# Point mutations in a minibinder against a clostridial sigma-E factor

The target is the ECF RNA polymerase sigma-E factor from Clostridia.

Target sequence: MDRDFTLLYQKYKQPIFSYIYYLSKNNTEAEEICQDVFLKVYLNIDKFEGRSSLKTWIYRIAKNTFLEYKRKAKKEVLVEEIALLENPLIDETSNPENCLLNNEAHQQIKETLMKISEKHRMFIVLRDIQNLSYQEISEITDLKLNTVKVNIYRARNEFEKIYKGLEGS

Starting binder sequence: GLLEEAAAVLTLVEEHIDSPQSPTDEQLAEVGRRLRSGAARAAADPGLQGLAILLDEVAIAFFADDYPRDRRLIAEARRRFLN

Here is the predicted structure of the unmutated complex.
Amino acid sequence: MDRDFTLLYQKYKQPIFSYIYYLSKNNTEAEEICQDVFLKVYLNIDKFEGRSSLKTWIYRIAKNTFLEYKRKAKKEVLVEEIALLENPLIDETSNPENCLLNNEAHQQIKETLMKISEKHRMFIVLRDIQNLSYQEISEITDLKLNTVKVNIYRARNEFEKIYKGLEGS
Amino acid sequence: GLLEEAAAVLTLVEEHIDSPQSPTDEQLAEVGRRLRSGAARAAADPGLQGLAILLDEVAIAFFADDYPRDRRLIAEARRRFLN
């Protein structure tokens, strides 16, 4: 059990953090959610029945944990708004493979992601950043495959519209 | 130009619809990109607003696996704008 979890954590820590990071604007929030994801994986790995791949099972936990966190955060926003003096900047993670986001084109892509709807952001991040197949996304989201395909098409339309607006003149 | 590119992507959609093999994820992404680009470019031209609408509807029907509707939309786009 502990050895199996250690190997799983080593394999999925970086992809899952990257996934949560691109859905979140705040590095601290992403770290907290990612820790909670892996706590839930640890507590539930014995219940994994292999009906889906281990990968899609972990991403499903990550998706659900993120959504739970966002729901709680919405209820707490009024209290936090009074206390906000500085917001942490989104920093480069300790994941060197994702450092490509430091160039100008990748910074514009990230800026665009933050301006599209949260629903469409999830589809773009899963498909275009995490490179998950449409079938894997169907399993993670519990949506039919054709529904996933339509949502990704619409998400890309919103992304392109906003991305072109950011290019300016 | 735009009309030639639109005709080409509609032919590509028909080839996927008629194929016994399902498109790969990469092929789906390419079809989607080309239909989206064509629709956006057509929308910028007042004489081609109807083509923009039809290209977007072709894409929705294609991704929804609604091939009878997709064929009708492709035929209409060709009849009105591409012949």
């Amino acid at each position: 059990m502990d050895r199996d979890f250690t190997l799983l954590y080593q394999k999925y820590k970086q992809p899952i953090f990257s996934y949560i990071y691109y859905l979140s604007k705040n590095n601290t929030e992403a770290e907290e959610i990612c820790q909670d994801v892996f706590l839930k994986v640890y507590l539930n790995i014995d219940k994994f029945e292999g009906r889906s791949s281990l990968k899609t099972w972990i991403y499903r936990i990550a998706k659900n944990t993120f959504l739970e966190y966002k729901r709680k955060a919405k209820k707490e926003v009024l209290v936090e708004e009074i206390a906000l003096l500085e917001n942490p900047l989104i920093d480069e993670t300790s994941n060197p493979e994702n450092c490509l986001l430091n160039n100008e084109a990748h910074q514009q892509i990230k800026e665009t992601l933050m301006k599209i709807s949260e629903k469409h952001r999830m589809f773009i991040v899963l498909r275009d950043i995490q490179n998950l197949s449409y079938q894997e996304i169907s399993e993670i989201t519990d949506l039919k495959l054709n529904t996933v395909k339509v949502n990704i098409y619409r998400a890309r339309n919103e992304f392109e519209k906003i991305y072109k607006g950011l290019e300016g003149s | 130009g735009l009309l030639e590119e639109a005709a080409a992507v509609l032919t590509l959609v028909e080839e996927h619809i008629d194929s016994p093999q399902s498109p790969t994820d990469e092929q789906l992404a390419e079809v989607g990109r080309r239909l989206r680009s064509g629709a956006a470019r057509a929308a910028a031209d007042p004489g081609l607003q109807g083509l923009a609408i039809l290209l977007d509807e072709v894409a929705i029907a294609f991704f929804a696996d609604d091939y009878p509707r997709d064929r009708r939309l492709i035929a209409e786009a060709r009849r009105r704008f591409l012949n």

Every structure and binding outcome described here is a computational prediction, and none has been measured.

## Binder helices 2 and 3

The first mutant changes F to Y at position 63, in helix 3 of the binder, and is predicted to bind more weakly than the starting design. The mutation adds a hydroxyl to the aromatic ring. Neither design is placed reliably on the target, so contacts cannot explain the difference. The starting design remains the template, meaning the best design so far, on which each new mutant is built and against which it is judged.

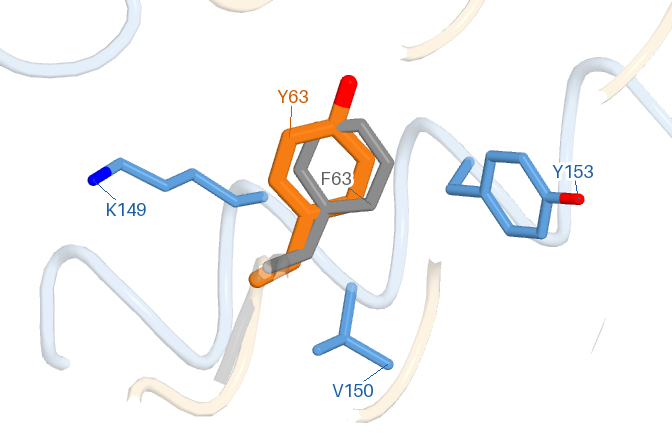
F to Y at binder position 63, with the old side chain in gray, the new one in orange and target residues K149, V150 and Y153 in blue. Here and below, any dashes link polar atoms that lie close in one sampled model; the discussion ignores those that don't recur across predictions.

F to Q at position 63 also comes out behind in the prediction. Glutamine replaces a flat, nonpolar ring with a flexible, polar amide. Together, the tyrosine and glutamine mutants suggest that added polarity is unwelcome here, although the binding mode is still uncertain.

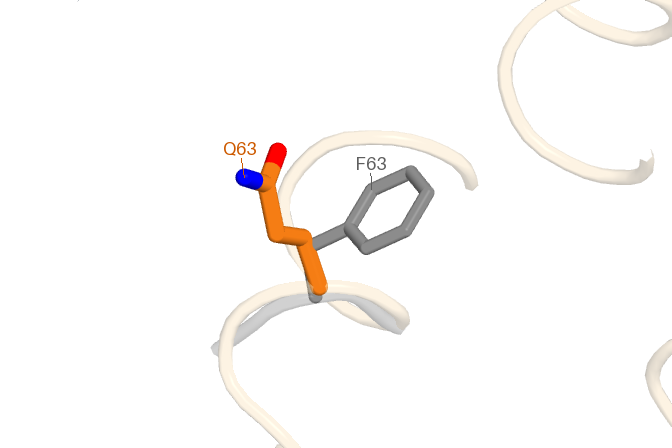
F to Q at binder position 63, with the old binder superposed on the new pose and no target residue near enough to draw.

I to Q at position 60, about a turn earlier in helix 3, is computed to be unfavorable. The loss of a branched hydrophobic side chain may be responsible, but no dependable contacts are available before or after the mutation. The template keeps I60.

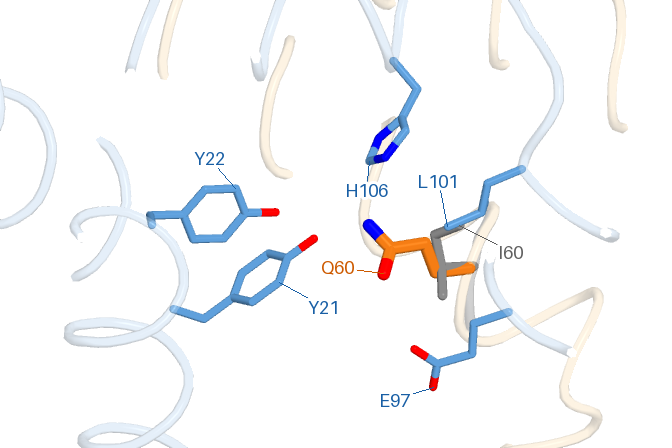
I to Q at binder position 60, with the old binder superposed on the new pose and target residues Y21, Y22, E97, L101 and H106 drawn.

With R to K at position 36, in helix 2, predicted binding is weaker. Lysine preserves the positive charge, so the difference may lie in the longer reach of arginine or in its broad, hydrogen-bonding guanidinium group. The complex is too uncertain to settle this, and binder R36 stays.

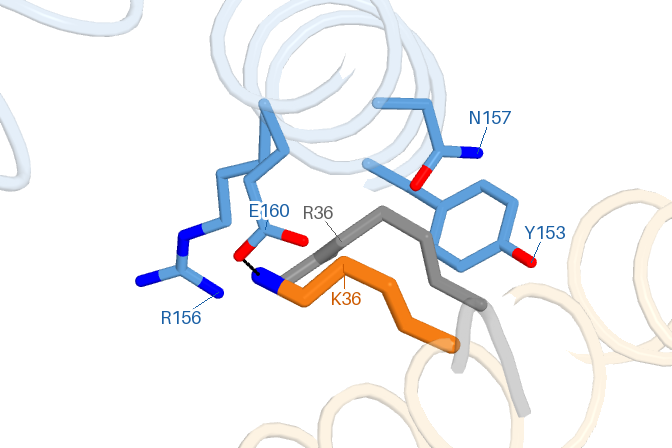
R to K at binder position 36, shown with target residues Y153, R156, N157 and E160.

D to Y at position 56, in helix 3, is predicted to weaken binding. A short acidic side chain gives way to a bulky aromatic one. The binder's placement is unresolved with either residue, so the effects of size and charge cannot be told apart. The template is still the starting design.

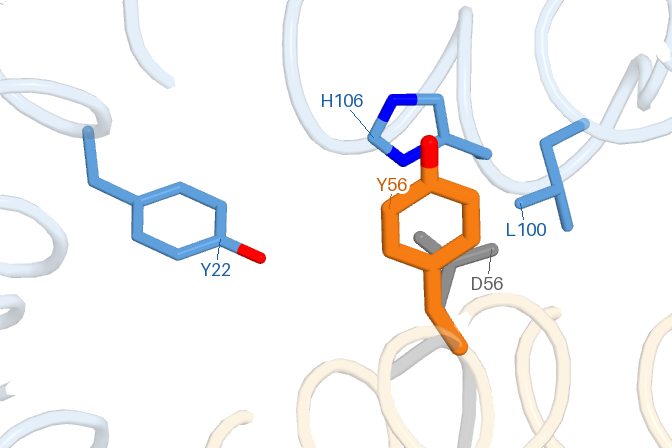
D to Y at binder position 56, with the old binder superposed on the new pose and target residues Y22, L100 and H106 drawn.

## Acidic positions in binder helices 4 and 3

D to A at position 70, in helix 4, is predicted to strengthen binding greatly. The binder now takes up a well-defined position on the target, yet its A70 makes no consistent contact there, so a direct interaction does not account for the gain. Alanine favors helical structure much more than aspartate does, and one plausible inference is that the mutation steadies the binder's own fold and with it the binding face. This mutant becomes the template.

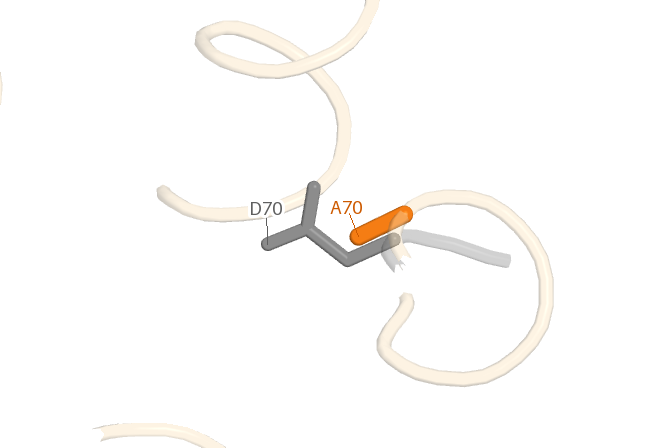
D to A at binder position 70, with no target residue close enough to be shown.

E to R at position 57, in helix 3, leaves predicted binding about the same. Neither the glutamate nor the arginine engages the target in a lasting way, which probably explains why even a charge reversal has so little effect. The template retains E57.

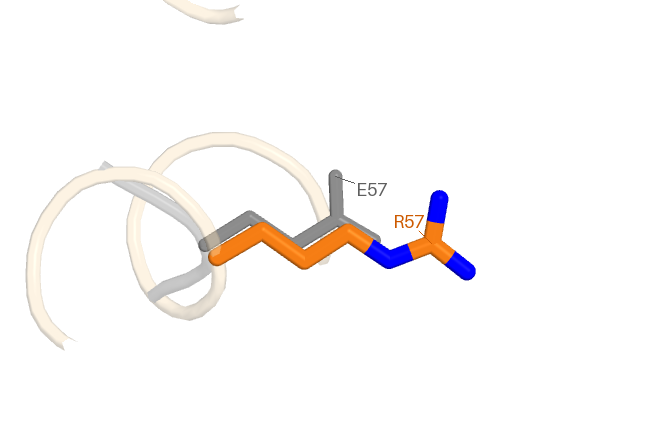
E to R at binder position 57, with no target residue within drawing distance.

## Around target R156 and K149

A to R at position 29, in helix 2, comes out far behind in the prediction. The alanine only grazes target Y134 and R156. The arginine forms a salt bridge with target D128, but it also lies against target R156, bringing like charges together. In addition, binder D25 loses its packing against target S133 and its hydrogen bond to the backbone of target Y134. The repulsion and the disturbance of this neighbor appear to outweigh the new salt bridge, and the mutation is dropped.

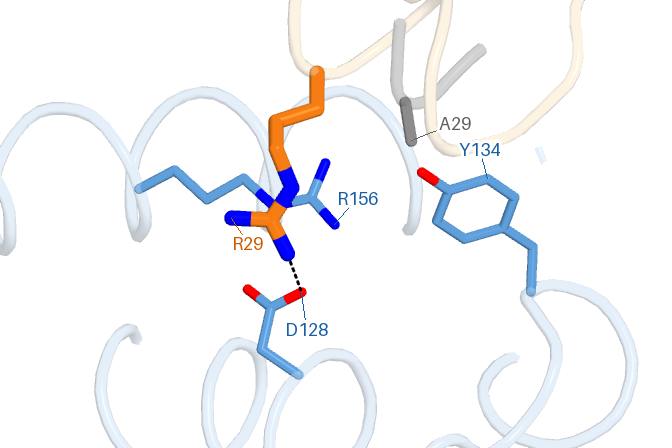
A to R at binder position 29, shown with target residues D128, Y134 and R156.

Changing D to K at position 65, in the loop after helix 3, makes predicted binding much weaker. In the template, binder D65 forms a salt bridge with target K149, whereas the mutant has no reliable binding mode. Lysine presumably turns that attraction into repulsion. Unlike the reversal at binder position 57, this one affects a residue with a charged partner on the target. The aspartate is kept.

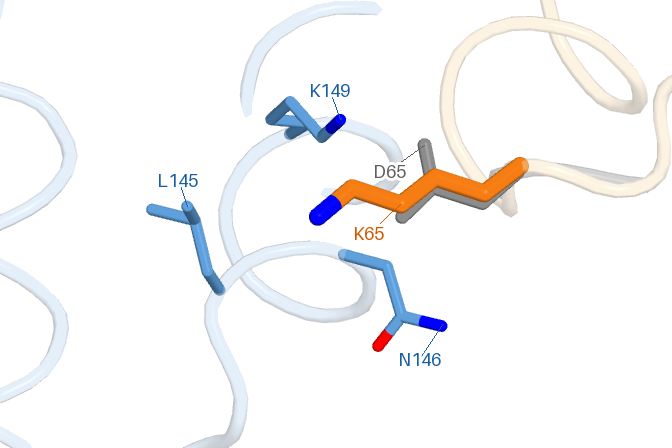
D to K at binder position 65, with the mutant superposed on the earlier design's pose and target residues L145, N146 and K149 drawn.

## Around target Y153

F to V at position 63 is computed to be strongly unfavorable. In the current template, the ring of binder F63 rests against target K149, V150 and Y153, where the hydrocarbon stem of the lysine, the valine and the tyrosine ring can all offer nonpolar surface. With valine in the binder, the complex is no longer predicted with confidence. Valine is hydrophobic but probably too short to span this patch, and its branching is also less suited to a helix. The template is unchanged.

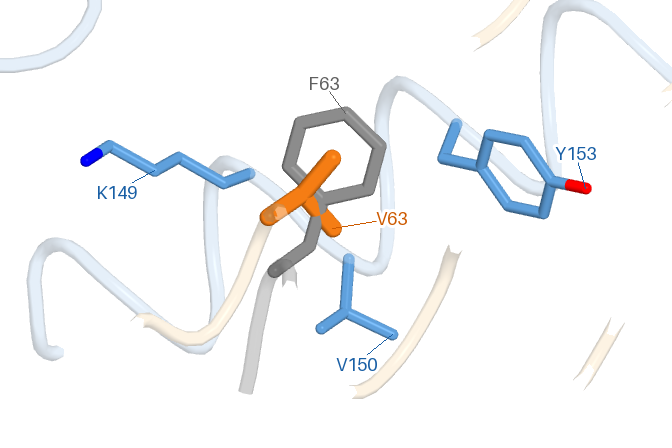
F to V at binder position 63, shown with target residues K149, V150 and Y153.

The mutant with L to F at position 35, in helix 2, is predicted to bind more tightly. Leucine makes only marginal contact with target Y153, while phenylalanine packs against it. Binder R36 also comes to lie against that tyrosine, and binder I60 loses its contact with target R154. The larger aromatic side chain seems to improve the fit around target Y153 by enough to offset this loss. F35 joins A70 in the template.

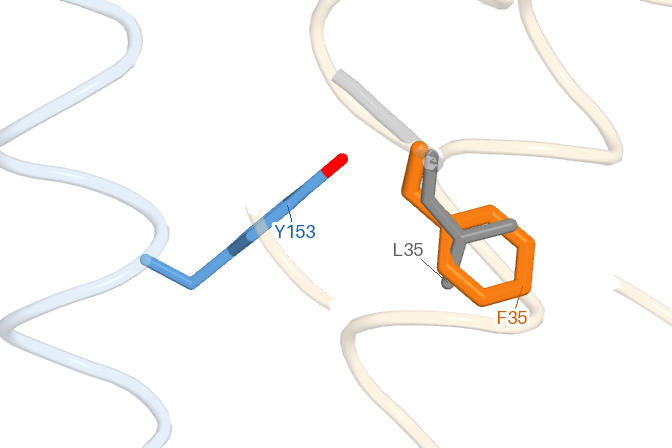
L to F at binder position 35, shown with target residue Y153.

On this template, F to A at position 63 is predicted to weaken binding sharply. The ring that covers target K149, V150 and Y153 is removed, leaving a methyl group, and the binder's placement again becomes uncertain. Tyrosine, glutamine, valine and alanine all fall behind phenylalanine in their respective templates, which suggests that the position needs a side chain that is both large and nonpolar. Binder F63 is retained.

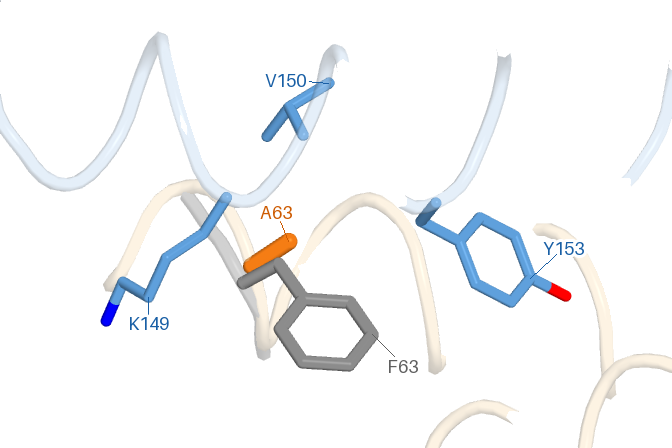
F to A at binder position 63, with the mutant superposed on the earlier design's pose and target residues K149, V150 and Y153 drawn.

## The target Y134 region and binder helix 1

For L to F at position 28, in helix 2, predicted binding is far weaker. Both side chains sit against target Y134 and K149, but the mutant lacks the salt bridge between binder D65 and target K149. The bulkier ring may displace the lysine or the binder loop enough to separate the charges. The same substitution thus has opposite predicted effects at binder positions 28 and 35, and the template keeps L28.

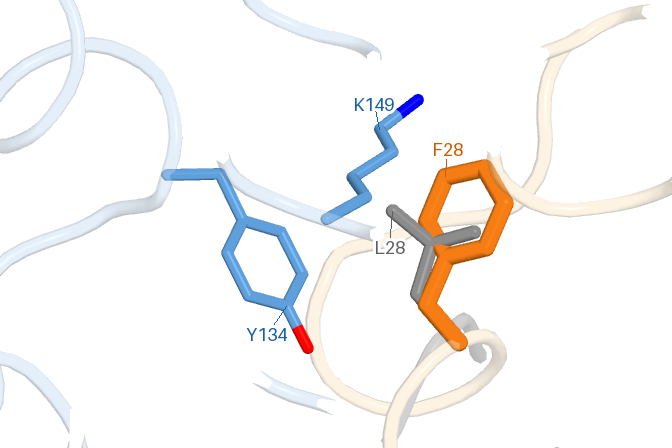
L to F at binder position 28, shown with target residues Y134 and K149.

A to D at position 29 comes out ahead in the prediction. Where alanine just brushes target Y134 and R156, aspartate forms salt bridges with target R127 and R156 and a hydrogen bond to target Y134. Charge complementarity would explain both mutants at this position, since the target's arginines should attract a carboxylate and repel another arginine. D29 is carried forward alongside F35 and A70 in the template.

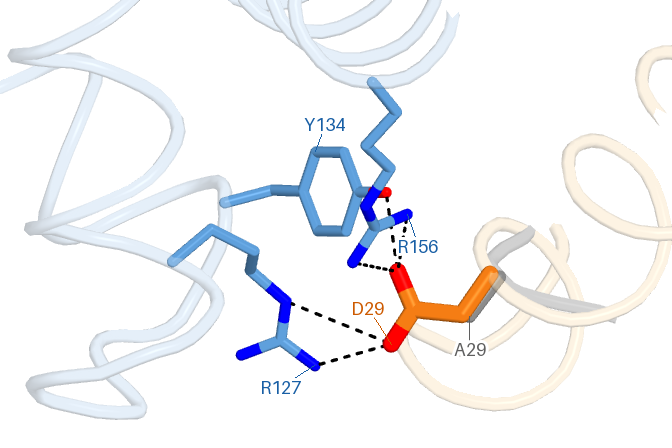
A to D at binder position 29, shown with target residues R127, Y134 and R156.

A to S at position 6, in helix 1, is computed to be roughly neutral. Neither residue keeps up any contact with the target, so the added hydroxyl has no evident partner there. The mutation is not adopted.

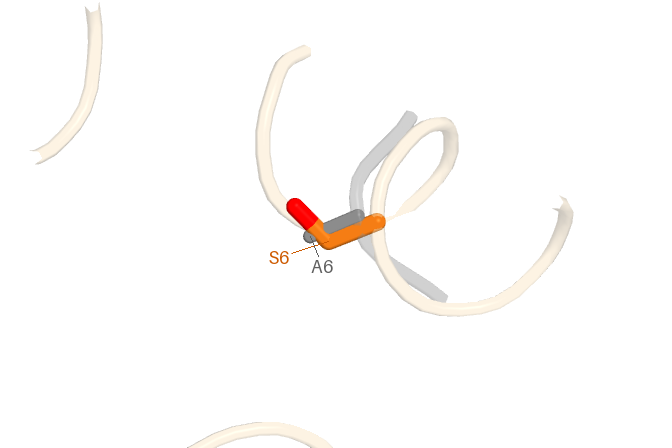
A to S at binder position 6, with no target residue near enough to appear.

## The interface as a whole

The best design in the series combines A to D at position 29, L to F at position 35 and D to A at position 70. It is predicted to bind far more tightly than the starting design, and its interface is modelled with confidence.

Final binder sequence: GLLEEAAAVLTLVEEHIDSPQSPTDEQLDEVGRRFRSGAARAAADPGLQGLAILLDEVAIAFFADDYPRARRLIAEARRRFLN

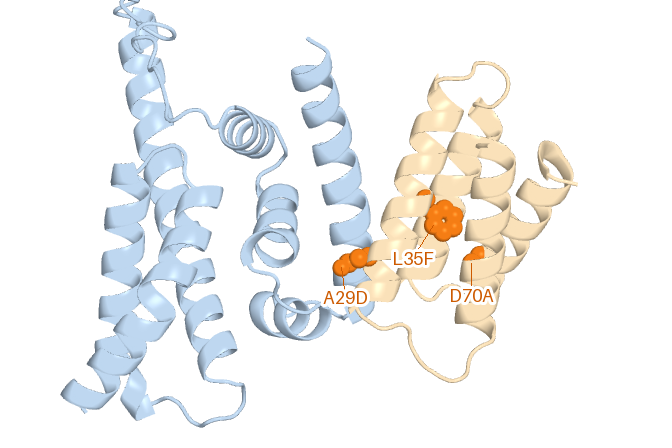
The whole final complex, with the target in pale blue, the binder in pale orange and the side chains that differ from the starting design as orange spheres.

The predictions favor a binder whose helices 2 and 3 gather around target Y153. Binder F35, A59, I60 and F63 supply nonpolar contact with this tyrosine, and binder D56 forms a hydrogen bond to it. Phenylalanine is preferred to leucine at position 35 and to every alternative tried at position 63, where it also covers target K149 and V150.

Around this center, the favored side chains complement a mostly basic target surface. Binder D29 pairs with target R127 and R156, and binder D65 with target K149, while binder R36 meets the acidic target E160. Binder L28 fits against target Y134 and K149. Hydrogen bonds link binder D25 to the backbone of target Y134, and the backbone of binder A64 to target N146. Away from the contact surface, alanine is strongly preferred to aspartate at binder position 70, possibly because it supports the helix.

The predictions argue against positive charge at binder positions 29 and 65, a smaller or more polar residue at 63, and the extra bulk of phenylalanine at 28. Lysine at 36, tyrosine at 56 and glutamine at 60 are also disfavored, although those comparisons come from complexes whose geometry is uncertain.